Mutating a minibinder against ribonuclease P protein

The target is the ribonuclease P protein component from Candidatus Cloacimonadota.

Target sequence: MIRWITSHREYVEFSKCRRSVKSKHFKALLLPDAQAPAVGITISKKVANAVGRNLLKRRMKAWLRASAAFLPNQLKMNIIARTGAADLNWQQLSDELEGLVKCIKQQEL

Starting binder, the first template: MIKLRKLTKKELKRIFEMLERNVLNGNLSERESYAFAYGLARALVDAGADEESIKAIFDKAMELDAEFALLFYRIYEEEFEKAERRARLQ

All structures and effects on binding here are computed, not measured, and reflect how a structure prediction model judges the interface.

1. What does L64F, in the binder's third helix, do? Result: Predicted binding is reduced, and the template stays. Leucine and phenylalanine both make a main-chain hydrogen bond to target K46, and the ring also rests against target K45. The added contact brings no benefit, and the contacts do not explain the drop.

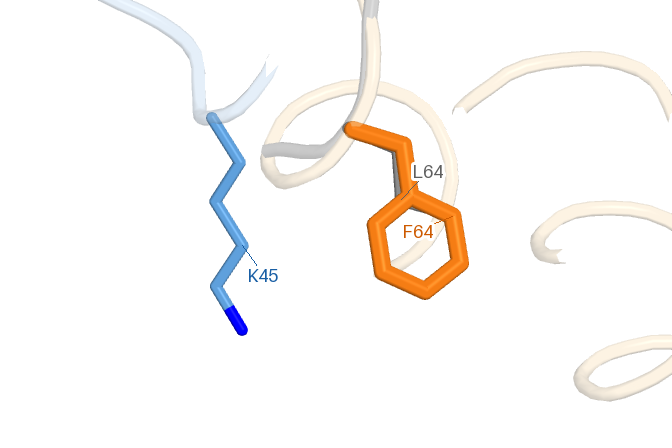
L64F beside target K45, with the old side chain gray, the new one orange and target residues blue. In every panel, a dashed line is a polar contact in that particular model; the discussion ignores those that don't recur across predictions.

2. How does D65P, in the loop after that helix, fare? Result: Predicted binding is greatly reduced, so the mutant is dropped. D65 lies against target K46 and forms a salt bridge with it, whereas the mutant cannot be placed reliably on the target. Proline removes the charge and restricts the backbone, which may distort the loop.

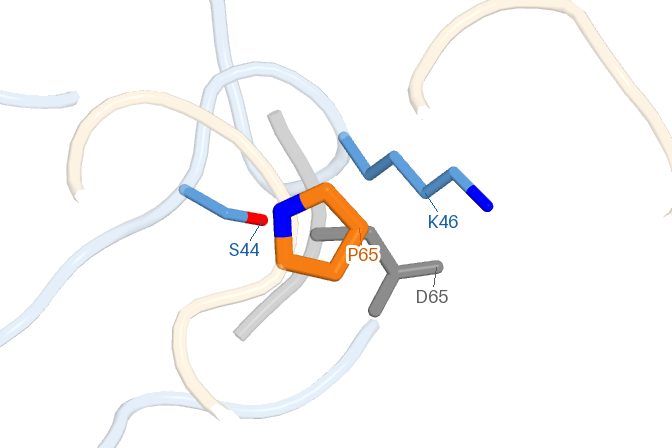
D65P with target S44 and K46.

3. What follows from A66P in the fourth helix? Result: A large reduction in predicted binding rules it out. A66 only brushes target T42, S44 and I80, yet with proline the binding arrangement becomes uncertain. Proline lacks a backbone NH and adds a rigid ring, either of which could disturb the fit here.

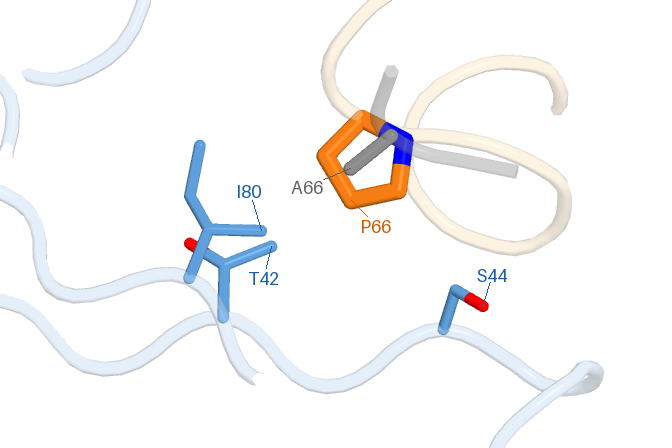
A66P with target T42, S44 and I80.

4. What happens with L70A, further along the fourth helix? Result: Predicted binding is sharply reduced, and leucine stays. L70 nestles against target L29, while the alanine mutant has no dependable docked structure. A methyl group is probably too short to maintain this hydrophobic contact.

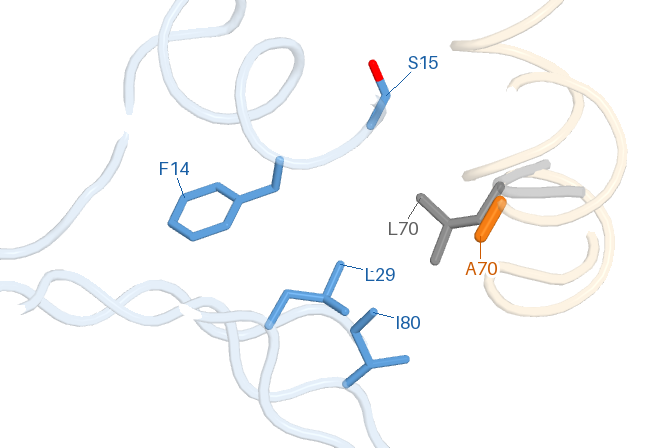
L70A with target F14, S15, L29 and I80.

5. Does E77F, in the same helix, make a difference? Result: Predicted binding is essentially unchanged, and the template is retained. E77 grazes target K16, and phenylalanine leans on it more fully. Extra contact with this lysine appears to be worth little.

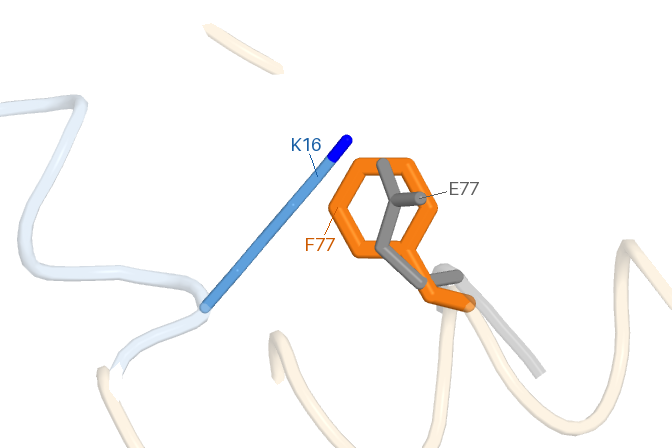
E77F with target K16.

6. What is the effect of E63D in the third helix? Result: The mutant leaves predicted binding about the same and is not adopted. Like glutamate, aspartate touches target K45, pairs with its charge and hydrogen-bonds to it backbone to backbone. The shorter acid seems to do the same job.

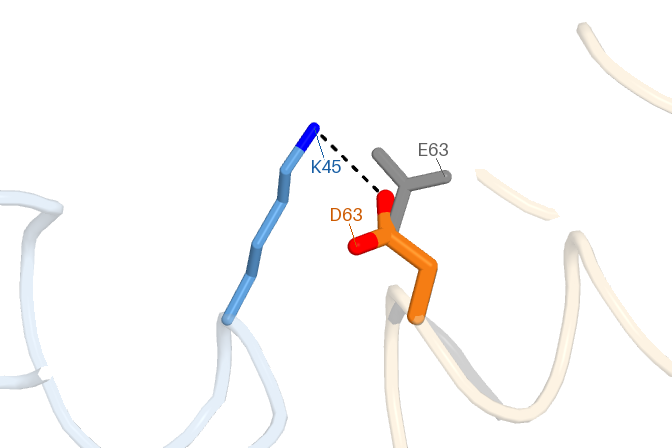
E63D with target K45.

7. How does Y76W, in the fourth helix, compare? Result: Predicted binding is improved, and this mutant becomes the template. Neither aromatic residue keeps a consistent contact with the target, but binder K55 now meets target V12. The larger ring may act indirectly, by adjusting how the binder's helices sit together.

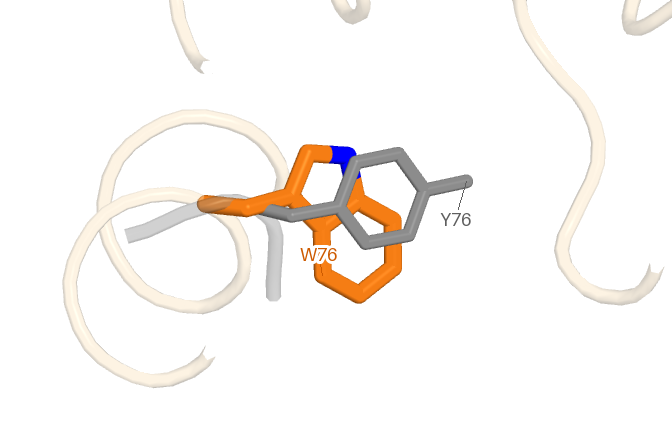
Y76W, with no target residue near enough to draw.

8. What does E63Q do in the third helix? Result: There is no appreciable change in predicted binding, so E63 remains. Glutamine gives up the salt bridge and packing with target K45 but preserves the main-chain hydrogen bond. Together with E63D, this suggests that the backbone matters more here than the charge.

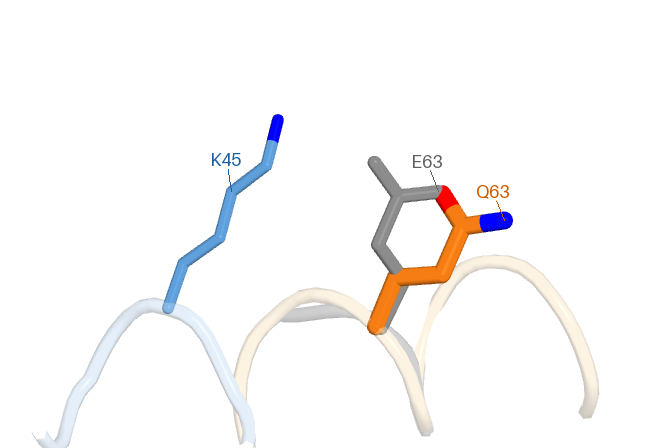
E63Q with target K45.

9. What comes of E67S in the fourth helix? Result: Predicted binding is greatly reduced, and the mutation is discarded. E67 forms a salt bridge with target R82; with serine, the model is unsure where the binder sits. A short, neutral side chain cannot replace that charge pair, which likely helps position the helix.

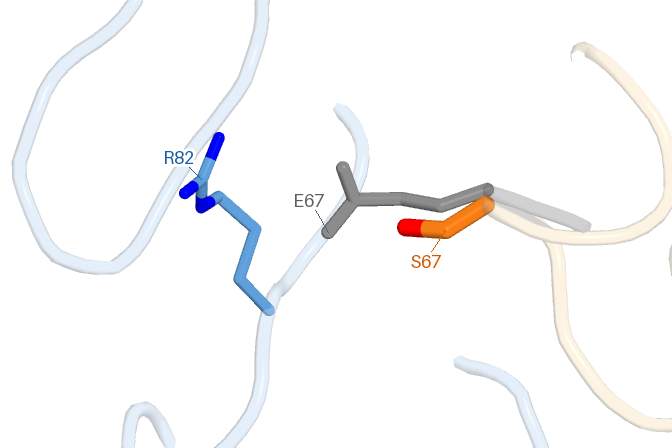
E67S with target R82.

10. How does the fourth helix respond to L70K? Result: This mutant is set aside, with predicted binding far below the template's. Leucine's contact with target L29 gives way to an unreliable placement of the whole binder. Since both small alanine and long, charged lysine do badly, the site appears to need nonpolar bulk.

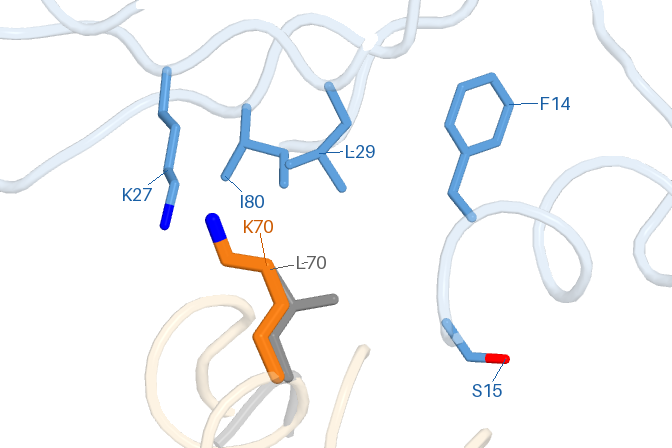
L70K laid onto the template's pose, with target F14, S15, K27, L29 and I80.

11. What about D65H, in the loop between the third and fourth helices? Result: Predicted binding improves, making D65H+Y76W the template. In the preceding template, D65 rests against target K46 without its original salt bridge. Histidine keeps that contact, and binder L24 gains a backbone hydrogen bond to target K46. A negative charge seems dispensable here, which points to backbone restriction as proline's problem.

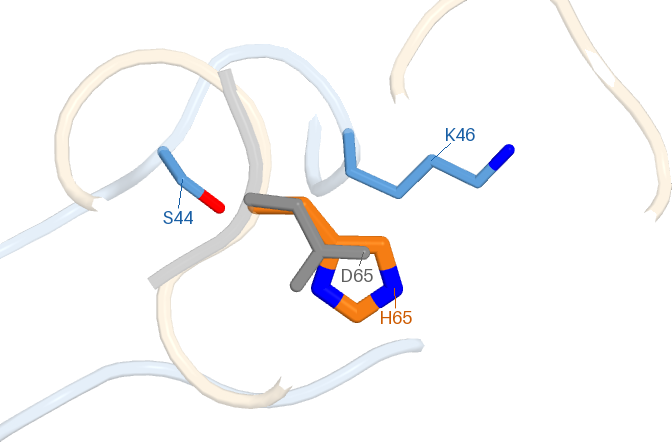
D65H with target S44 and K46.

12. Does R21K, in the first helix, matter? Result: Predicted binding holds about level, and R21 is kept. Neither residue engages the target consistently, and the swap preserves the positive charge, so the interface probably feels little difference.

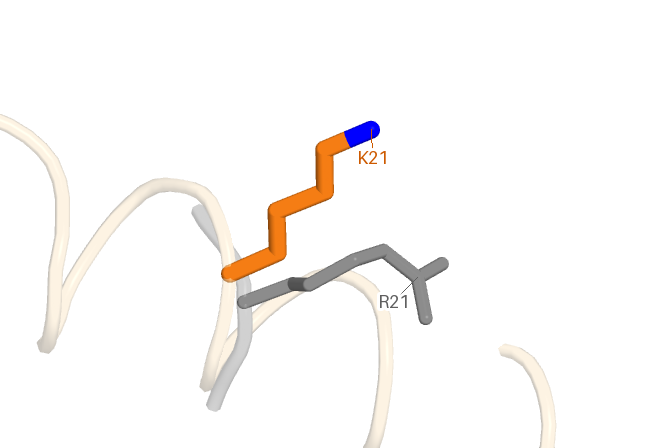
R21K, with no target residue close enough to show.

13. Where does M62N, in the third helix, lead? Result: It reduces predicted binding and is not carried forward. Both side chains only skim target T42 and S44. Elsewhere, binder F58 gains contact with target V12, binder L70 meets target S15, and binder E67 forms a salt bridge with target K27. These gains do not account for the decline; perhaps nonpolar methionine supports the binder's own packing.

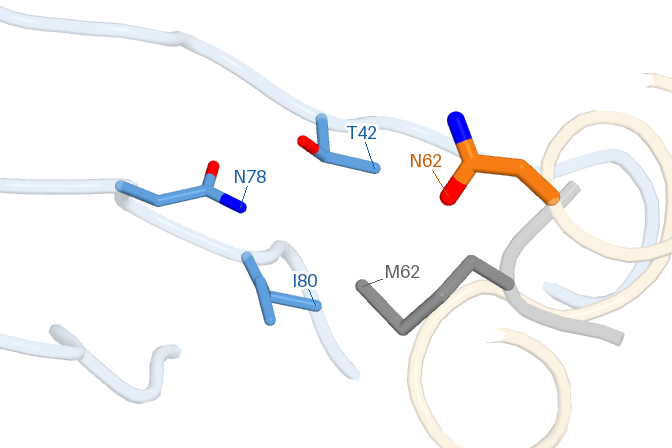
M62N with target T42, N78 and I80.

14. What happens with L64D at the end of the third helix? Result: Predicted binding is much reduced, leaving the template as it is. In this template, the L64 backbone hydrogen-bonds to the backbones of target K45 and K46. Aspartate yields no trustworthy complex, despite the positive charges nearby. Leucine's hydrophobic side chain may hold this stretch of backbone in position.

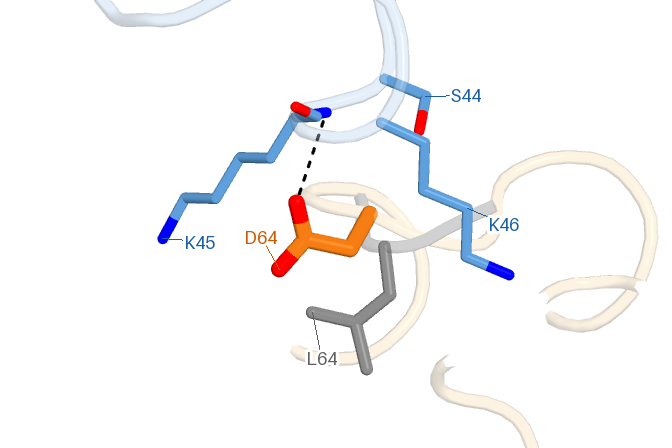
L64D with target S44, K45 and K46.

15. How does L64Q fare at the same position? Result: The reduction in predicted binding is large, and leucine stays. The main-chain hydrogen bond to target K46 survives, but the one to target K45 is lost. Glutamine is neutral, so the trouble it shares with aspartate is more plausibly polarity than charge.

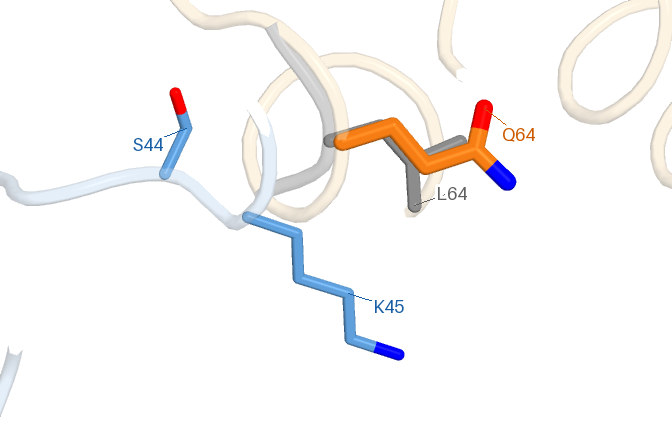
L64Q with target S44 and K45.

16. What is the effect of F58Y in the third helix? Result: Predicted binding is improved, and the template becomes F58Y+D65H+Y76W. Both rings lie against target S15. Tyrosine's hydroxyl may suit this partly polar surface, but no new hydrogen bond appears, and the contacts leave the gain unexplained.

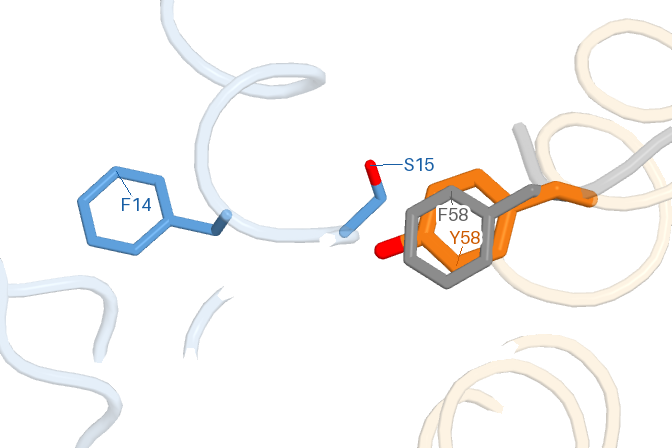
F58Y with target F14 and S15.

17. What does L64F do on this template? Result: Predicted binding is about unchanged, so the mutation is not taken up. Phenylalanine retains leucine's main-chain bond to target K46, adds a backbone hydrogen bond to target S44 and presses against target K45. The same mutation was unfavorable in the starting binder, so its effect seems to depend on context. Both times it costs less than the polar replacements, consistent with a hydrophobic preference.

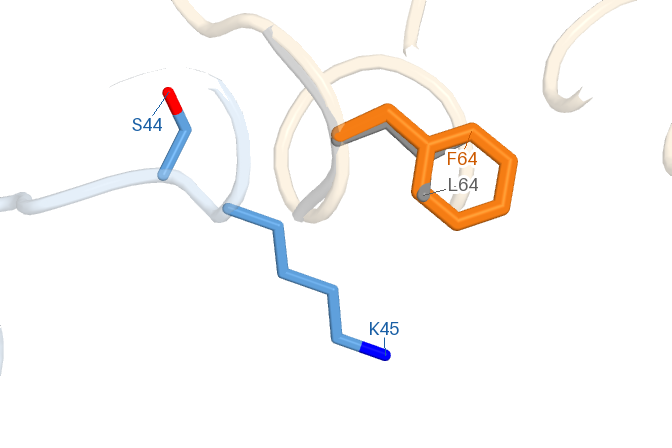
L64F with target S44 and K45.

18. How does E77Q, in the fourth helix, compare? Result: Predicted binding hardly moves, and E77 stays. Glutamate now forms a salt bridge with target R18, while glutamine makes only glancing contact with target K16 and R18. As with E77F, removing the acid has little effect, suggesting that this charge pair is optional.

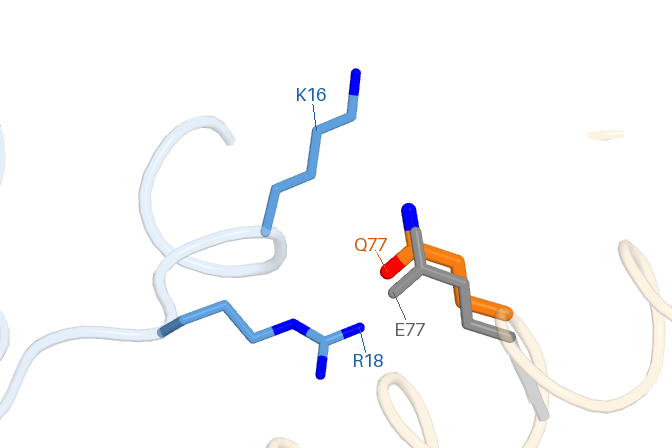
E77Q with target K16 and R18.

19. What follows from H65D, which restores the original loop residue? Result: Predicted binding is reduced, so histidine is retained. Either residue sits against target K46, but with aspartate, binder L24 loses its backbone hydrogen bond to that lysine. This mirrors mutant 11 and supports the idea that histidine helps the first helix engage target K46.

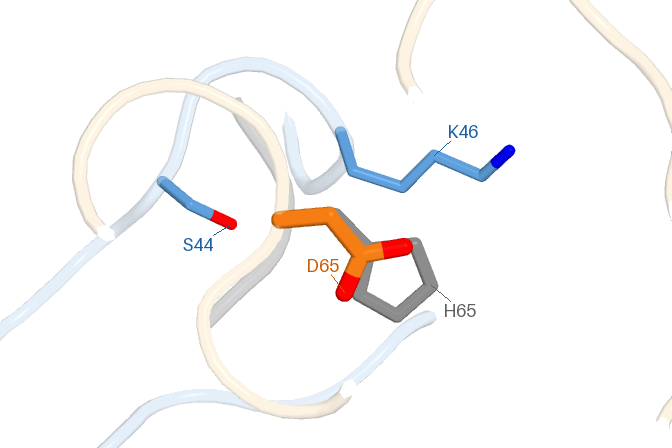
H65D with target S44 and K46.

The best design overall is F58Y+D65H+Y76W. Its predicted binding is greatly improved over the start, and its interface is modelled with confidence.

Final sequence: MIKLRKLTKKELKRIFEMLERNVLNGNLSERESYAFAYGLARALVDAGADEESIKAIYDKAMELHAEFALLFYRIWEEEFEKAERRARLQ

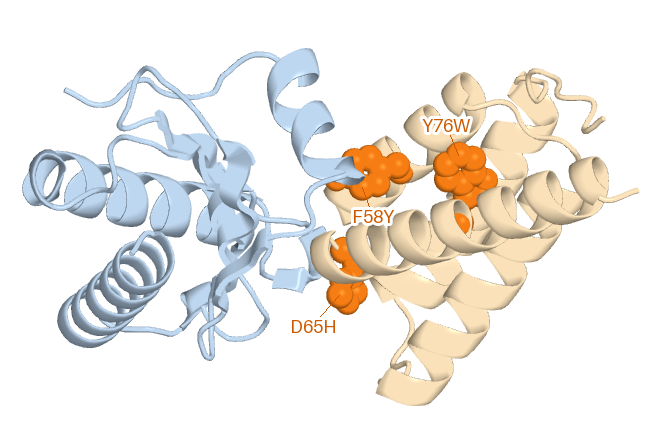
The final complex, with the target pale blue, the binder pale orange and the side chains of F58Y+D65H+Y76W as orange spheres.

What does this target want from a binder? The predictions favor backbone hydrogen bonds to target K45 and K46, made by binder E63 and L64 and supported by binder V23, L24 and G26. Around these lysines, binder position 64 does best with a hydrophobic residue such as leucine, 65 with histidine, and 66 with alanine rather than proline. Two other binder side chains appear central: acidic E67, paired with target R82, and nonpolar L70, against target L29. Tyrosine is preferred to phenylalanine at binder position 58, beside target S15, and tryptophan to tyrosine at 76, despite having no steady target contact.

The predictions disfavor proline at binder positions 65 and 66, polar residues at 64, asparagine at 62, serine at 67, and a small or charged residue at 70. Although the target surface is rich in lysine and arginine, negative charge is not favored everywhere: the binder's acids at 63 and 77 can be neutralized with little effect, and aspartate is the poorer choice at 64 and 65. Extra contacts alone do not guarantee improved predicted binding.